Reading a helical binder against the HI0074 family substrate-binding subunit, one substitution at a time

How does a small protein hold on to a surface that is greasy in the middle and charged around the edges? That is the problem posed by the target here, the HI0074 family nucleotidyltransferase substrate-binding subunit from Negativicutes. Its binding site is almost all helix. Leu11, Ile12, Cys15, Leu89 and Leu92 offer an oily strip, and Phe5, Phe7, Phe78 and Met85 add another greasy area. Around them sit charges of both signs: Arg4, Lys14 and Lys17 are positive, while Glu10, Glu18 and Asp82 are negative. A binder has to bury the oily parts without leaving a charge stranded or facing its own kind.

The binder is a minibinder of 88 residues, mostly helical. Every structure and every binding effect described here is calculated, not observed at the bench, so whether any of these designs really binds is unknown. Each mutant is compared with the incumbent, the best design so far.

Target sequence: MIQRFEFSFELIWKCAKEHLYVQDGIDAASPKKVIRACRETGLLSEAETEQALKMVDDRNLTTHIYDEAFAASLIGRFPEYDAVMHSWLEKLK

Starting binder sequence: YNDLDDLDDDIDVALVYALAKFIIKRIKKMKKKKKSKKGKKYKKYIKDLIKDLIKTALRVIDDILEDDDNEELRELKKLLEEAEKELD

The predicted pose of the binder on its target:
């Protein structure tokens, strides 16, 4: 469950990184830099950008600390995160 | 019982499918642009990014296949593996 989120998010922000470099000449070296560049270039709305930045924070927490309350809260956010990632991919096409 | 359209509290398998197809499409476009005027550092950077994308996609696909055998994902996995070998 959480592992699929980790891998899927890693995959889409790296797809965005490739897009930014090829299309815009932007070399963003971190997930948050990629996400902010996507907002500035119109690939993410302001609201989607806020959600994507939360995904970075959540992904970082999953690699260091297990907490039942955190895990439940994160899984509760998956429907929104999934929708943002679908919208993001549509913009990268 | 396995309904491919039945979405639960997990990240959507359809998203993984779309991402894998997107990566394959990007690889085909990259091969078509063989005569880029960009230098060796640019070409190596893009090649390394695409390889990293393929490896990440294979991890997600393998995670799904552990729980649910899906012929279409196995075919995408094979295509990604073949594309990775061609990128040398």
């Amino acid at each position: 469950m959480i592992q699929r989120f980790e891998f899927s998010f890693e995959l889409i922000w790296k797809c965005a990184k490739e897009h930014l470099y090829v299309q815009d000449g932007i070399d963003a070296a971190s997930p948050k830099k990629v996400i902010r560049a996507c907002r500035e270039t119109g690939l993410l709305s302001e609201a989607e950008t806020e959600q994507a930045l939360k995904m970075v924070d959540d992904r970082n927490l999953t690699t260091h600390i297990y907490d039942e309350a955190f895990a439940a809260s994160l899984i509760g956010r998956f429907p929104e995160y999934d929708a943002v990632m679908h919208s993001w991919l549509e913009k990268l096409k | 019982y396995n309904d491919l359209d039945d979405l639960d509290d997990d990240i959507d398998v359809a998203l993984v499918y779309a991402l894998a197809k997107f990566i394959i499409k990007r690889i085909k476009k990259m091969k078509k642009k063989k005569k880029s005027k960009k230098g060796k550092k640019y070409k190596k950077y893009i090649k390394d990014l695409i390889k990293d994308l393929i490896k990440t996609a294979l991890r997600v696909i393998d995670d799904i296949l552990e729980d649910d055998d899906n012929e279409e994902l196995r075919e995408l996995k094979k295509l990604l593996e073949e594309a990775e070998k061609e990128l040398d």

What happens when Asp12Phe and Ile64Val are made together? Asp12 sits in the loop after the binder's first helix. Its backbone hydrogen-bonds to target Asp82, its side chain reaches His86, and its negative charge lies close to that of Asp82. Ile64, on helix 3, rests against Arg4.

Result: the double mutant is predicted to boost binding and becomes the incumbent. Phe12 now lies against Arg4, Phe5, Phe78, Asp82 and Met85, while Val64 keeps its contact with Arg4. Swapping a repelled acid for a large aromatic probably suits this greasy patch, though the two substitutions are not separated.

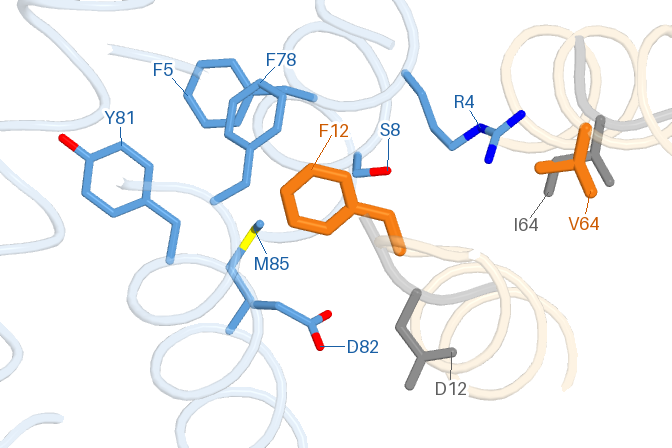
Asp12Phe and Ile64Val, with the old side chains in gray, the new ones in orange and target residues including Arg4, Phe78 and Met85 in blue. Only one of the repeated predictions is pictured each time, with dashes for its possible hydrogen bonds; the text follows the consensus of the predictions, so the two can differ.

Can helix 2 carry a charge at position 15 while helix 3 gives one up at position 52? This mutant combines Leu15Arg with Asp52Trp. Leu15 lies against target Met85 and His86; Asp52 forms a salt bridge with Lys14.

Result: it is expected to be a far weaker binder, so the incumbent stays. Arg15 pairs with Asp82 and hydrogen-bonds to Ser8, but Trp52 only lies against Lys14, and the whole binder shifts in the model. Losing an oily contact and a salt bridge together may outweigh the new pairing; the blame can't be divided.

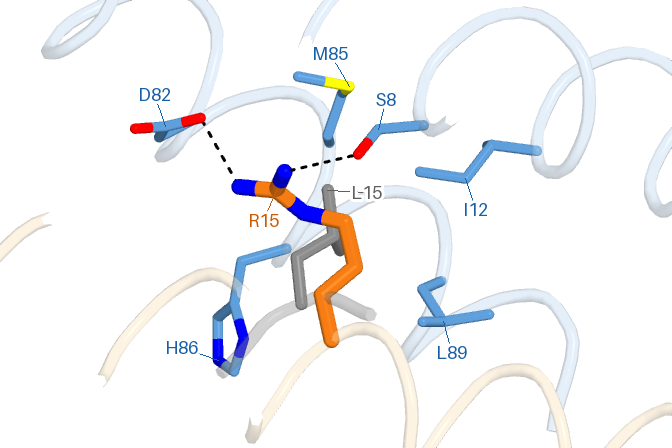
Leu15Arg beside target residues Ser8, Asp82, Met85 and His86.

Does helix 3 need an acid at position 63? The substitution is Asp63Tyr. In the incumbent, Asp63 forms a salt bridge with target Arg4.

Result: binding is predicted to stay about level, and the incumbent is kept. Tyr63 gives up the salt bridge and settles against Gln3 and Phe7 instead. The new aromatic contact perhaps makes up for the lost charge pair.

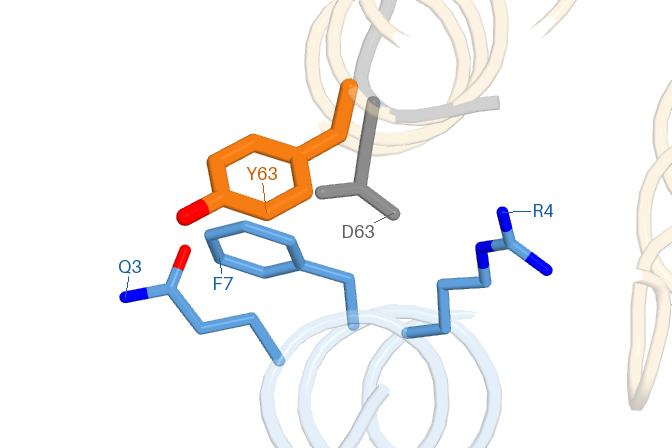
Asp63Tyr beside target residues Gln3, Arg4 and Phe7.

What if the large side chain moves from the loop to the helix next to it? Phe12Val and Leu15Phe are made together. Phe12 covers Arg4, Phe5, Phe78, Asp82 and Met85, and Leu15 touches Met85 and His86.

Result: this mutant is predicted to diminish binding sharply and is not carried forward. Val12 reaches only Arg4, whereas Phe15 touches Ser8, Ile12, Met85 and His86. The small valine probably leaves much of the loop's greasy patch uncovered, but the pair doesn't show which substitution costs more.

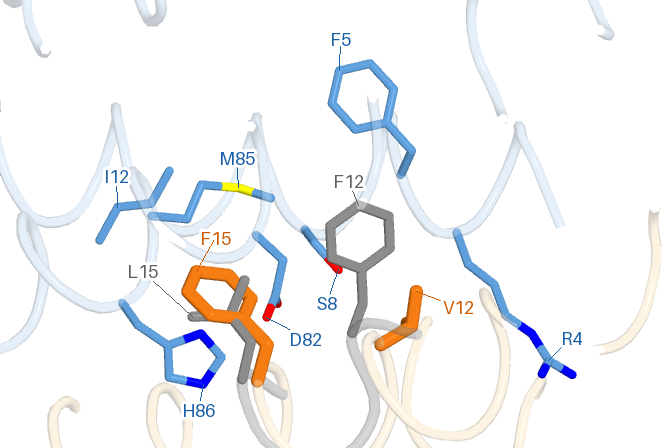
Phe12Val and Leu15Phe beside target residues including Arg4, Phe5, Met85 and His86.

Could an aromatic ring replace a positive charge opposite target Glu18? The substitution is Arg26Trp, on helix 2, where Arg26 forms a salt bridge with Glu18.

Result: the mutant is expected to be a much weaker binder, and the incumbent remains. Trp26 still lies against Glu18 and hydrogen-bonds to it, but it has no positive charge to offer. Loss of the charge pair is the likely reason.

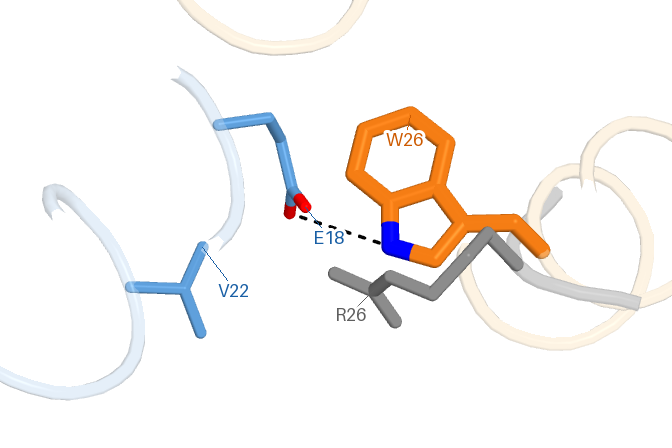
Arg26Trp beside target residues Glu18 and Val22.

Would a long, positive side chain serve in place of a short, polar one at position 56? The substitution is Thr56Arg on helix 3. Thr56 rests against target Glu10 and Leu11.

Result: no real change in binding is predicted, so the incumbent holds its place. Arg56 forms a salt bridge with Glu10 but also comes close to Lys14, which carries the same charge. Attraction on one side and repulsion on the other may roughly cancel.

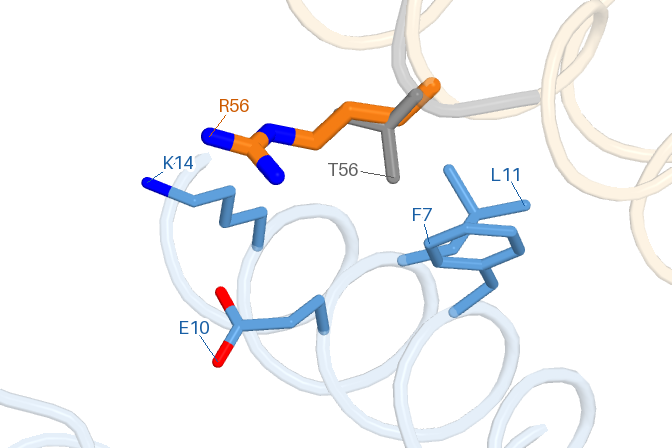
Thr56Arg beside target residues Glu10, Leu11 and Lys14.

How much bulk does the oily strip want from position 23? The substitution is Ile23Val, which trims one carbon on helix 2. Ile23 lies against target Leu11 and Cys15.

Result: the trimmed mutant is predicted to boost binding and becomes the new incumbent. Val23 makes only light contact with Leu11 and Cys15. Elsewhere, binder Leu53 gains a contact with Glu18, and Asp63 gains a hydrogen bond to Gln3. These shifts don't clearly explain the gain.

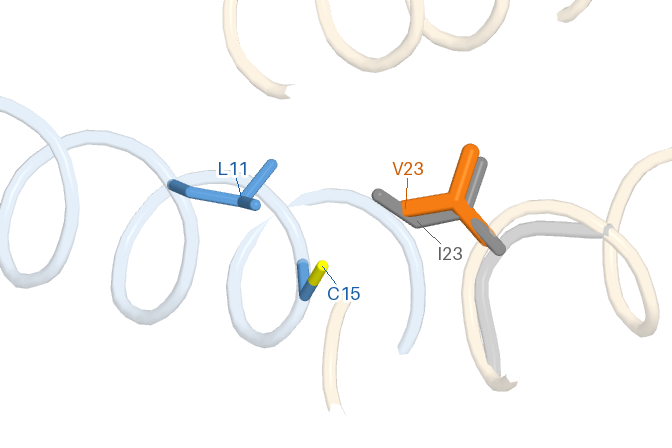
Ile23Val beside target residues Leu11 and Cys15.

Is a flexible side chain as good as a branched one at position 15? Here Leu15Met comes with Leu7Tyr. Leu15 touches target Met85 and His86, while Leu7, on helix 1, touches Pro79.

Result: this mutant is expected to bind far more weakly, and the incumbent stays in place. Both new side chains keep the same partners, so their own contacts explain nothing. The model does lose the hydrogen bond from the backbone of Ile11 to Arg4, which may be part of the cost.

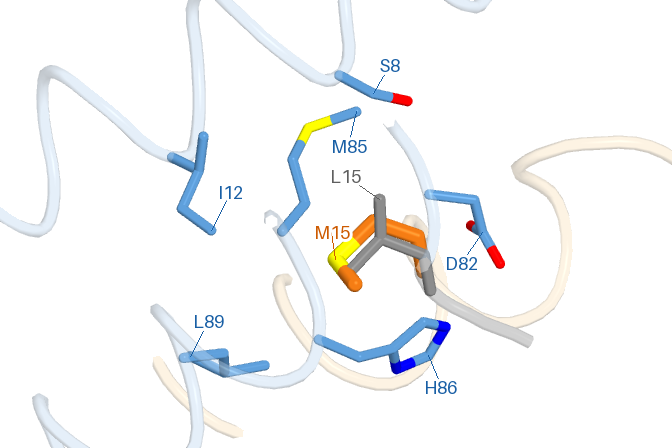
Leu15Met beside target residues Ile12, Met85, His86 and Leu89.

Does a loop residue at the edge of the interface matter? The substitution is Asp68Val. Asp68 follows helix 3 and has no steady contact with the target.

Result: the mutant is predicted to be a stronger binder, and it is carried forward as the incumbent. Val68 only grazes Arg4. Small contacts appear elsewhere, such as binder Leu49 with Tyr21 and Asp63 with Phe7, but they leave the improvement largely unexplained.

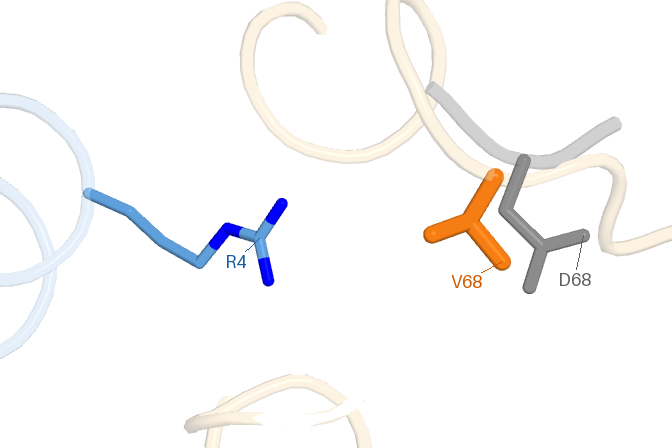
Asp68Val beside target residue Arg4.

Can the oily strip take the largest side chain of all? The substitution is Leu19Trp on helix 2. Leu19 lies against target Leu11, Ile12 and Leu89.

Result: a large drop in binding is predicted, and the incumbent is unchanged. Trp19 actually touches more of the target, adding Cys15, Trp88 and Leu92. However, the backbones of Asp9 and Ile11 lose their hydrogen bonds to Arg4. The extra bulk probably fits only at the expense of the neighboring contacts.

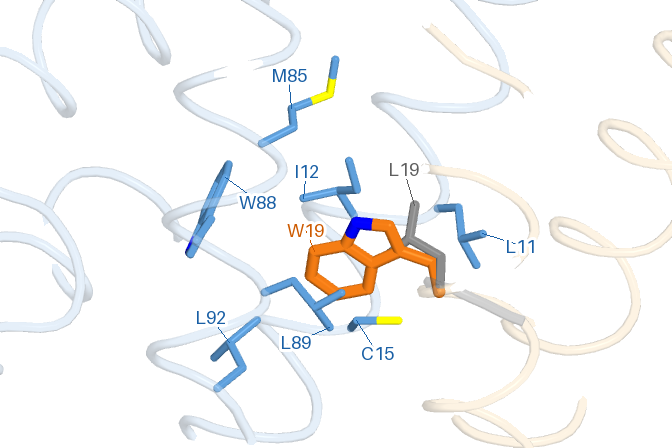
Leu19Trp beside target residues including Leu11, Ile12, Trp88 and Leu89.

What do two conservative swaps do near Glu18? The mutant joins Lys29Arg on helix 2 with Leu49Met on helix 3. Lys29 has no steady partner; Leu49 touches target Lys17, Glu18 and Tyr21.

Result: the prediction is essentially flat, and the incumbent is kept. Arg29 forms a salt bridge with Glu18, while Met49 keeps Glu18 and Tyr21 but loses Lys17. A modest gain may be offsetting a modest loss, though the pair can't settle that.

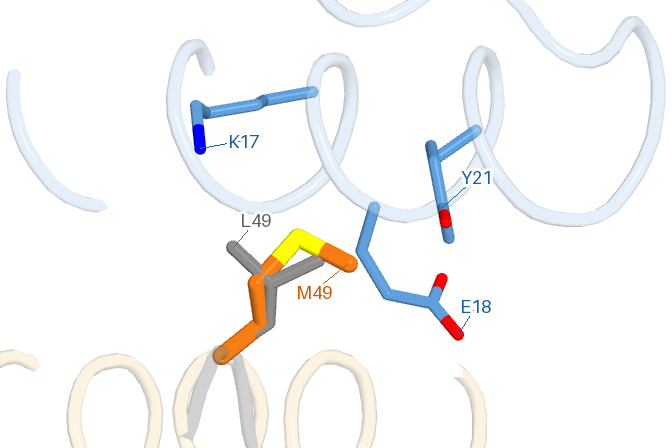
Leu49Met beside target residues Lys17, Glu18 and Tyr21.

Is any aromatic good enough at position 45? The substitution is Tyr45Trp on helix 3. Tyr45 lies against target Tyr21 and Asp27 and hydrogen-bonds to Asp27.

Result: the mutant is expected to be a far weaker binder, so the incumbent stands. Trp45 touches Lys17 and Tyr21 but no longer reaches Asp27. Loss of the tyrosine hydroxyl, and with it that hydrogen bond, is a plausible reason.

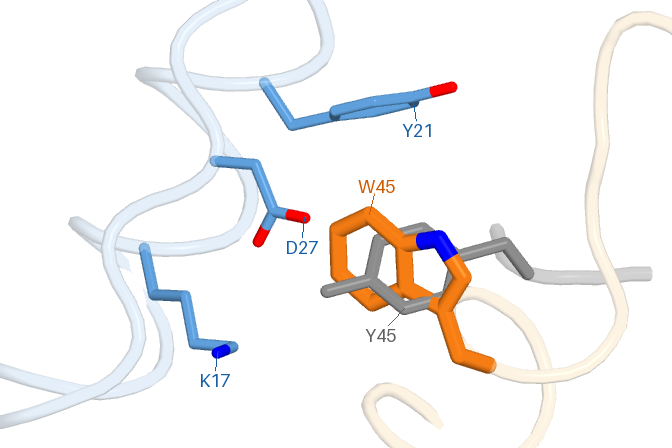
Tyr45Trp beside target residues Lys17, Tyr21 and Asp27.

Would a longer side chain help against target Phe7? The substitution is Val60Leu on helix 3, where Val60 rests against Phe7.

Result: this one is predicted to diminish binding, and the incumbent is retained. Leu60 touches Arg4 and Ser8 as well as Phe7, yet binder Asp63 loses its hydrogen bond to Gln3. The larger side chain may crowd a snug spot.

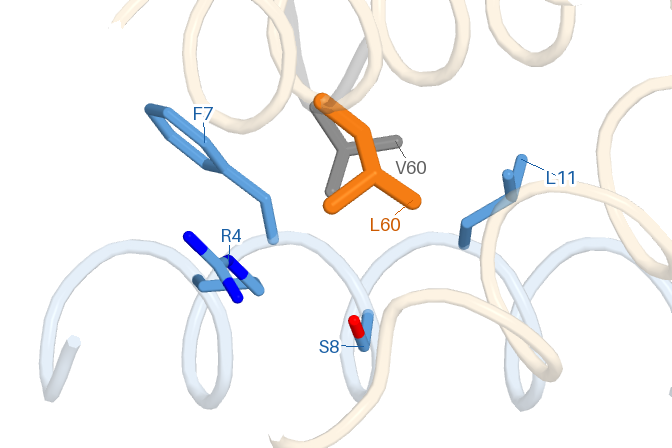
Val60Leu beside target residues Arg4, Phe7, Ser8 and Leu11.

What does proline do in the middle of helix 2? The substitution is Phe22Pro. Phe22 covers target Cys15, Leu89, Leu92 and Lys93.

Result: binding is predicted to fall steeply, and the incumbent is not replaced. Pro22 has no steady contact with the target. The loss of a large aromatic is probably made worse by proline's tendency to disrupt helices.

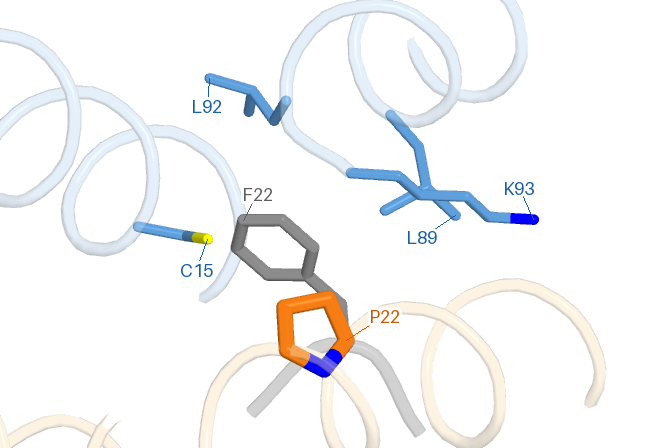
Phe22Pro beside target residues Cys15, Leu89, Leu92 and Lys93.

How much does position 15 contribute through size alone? The substitution is Leu15Ala, with nothing else altered. Leu15 lies against target Met85 and His86.

Result: the mutant is expected to be a much weaker binder, and the incumbent remains. Ala15 makes only faint contact with Asp82 and His86 and none with Met85. The side chain is probably too short to fill the space.

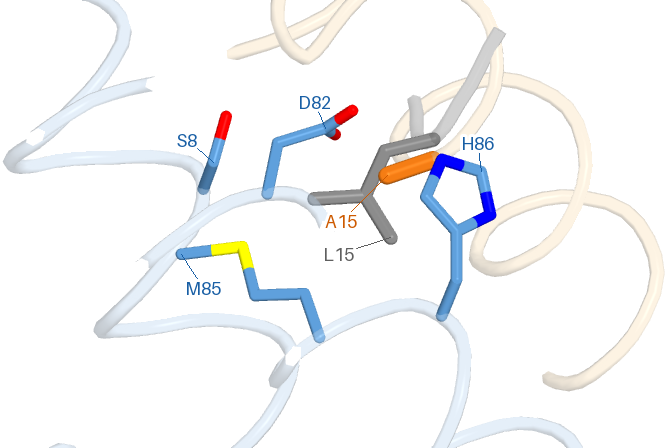
Leu15Ala beside target residues Ser8, Asp82, Met85 and His86.

Can position 60 shrink while position 10 changes sign? The mutant combines Val60Ala with Asp10Lys. Val60 rests against target Phe7, and Asp10, on helix 1, just grazes Arg4.

Result: binding is predicted to be about the same, and the incumbent stays. Ala60 still touches Phe7, and Lys10 still only grazes Arg4. With contacts this similar, a flat result is reasonable, although one substitution could be masking the other.

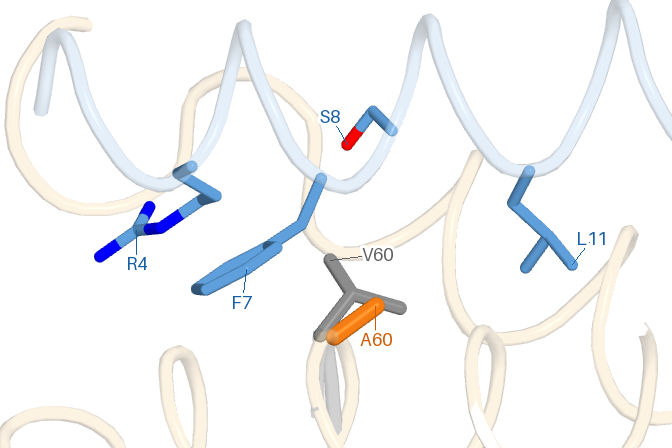
Val60Ala beside target residues Arg4, Phe7, Ser8 and Leu11.

The overall best is therefore the start plus Asp12Phe, Ile64Val, Ile23Val and Asp68Val, and it is predicted to be a far stronger binder than the start.

Final binder sequence: YNDLDDLDDDIFVALVYALAKFVIKRIKKMKKKKKSKKGKKYKKYIKDLIKDLIKTALRVIDDVLEDVDNEELRELKKLLEEAEKELD

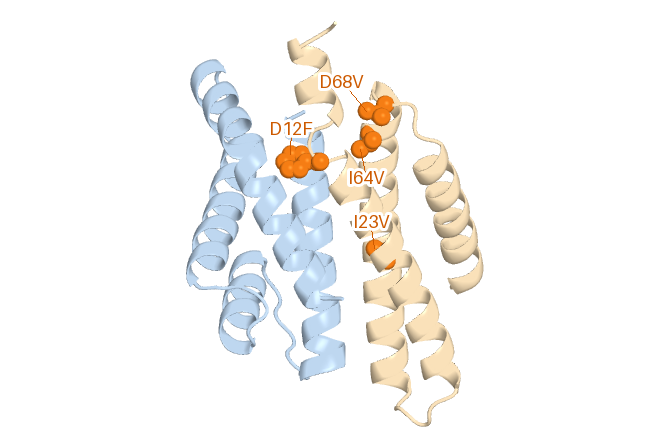
The whole final complex, with the target in pale blue, the binder in pale orange and the side chains that differ from the start as orange spheres.

What does this target want from a binder? Along the oily strip, the predictions favor leucine at position 19, a large aromatic at 22 and the slimmer valine at 23. Position 15 favors leucine: alanine alone is costly, and arginine, phenylalanine and methionine all appear in much weaker mutants, though never alone. In the loop, phenylalanine at 12 looks well suited to the patch around Phe78 and Met85, with the caution that it was always changed alongside another residue.

At the charged rim, the predictions favor arginine at 26 to pair with Glu18 and tyrosine at 45 to reach Asp27. Position 60 seems to want a side chain no bigger than valine. Positions 56 and 63 are more forgiving, and valine is favored at 68 for reasons the contacts don't make clear.

What to avoid is an acid facing Asp82, proline within helix 2, and bulk added to spots that are already filled. More contact is not always better: several mutants that touch new target residues are still predicted to bind less well. Many of the steepest predicted losses also come with a broken hydrogen bond between the backbone of Ile11 and Arg4, so that link is worth watching.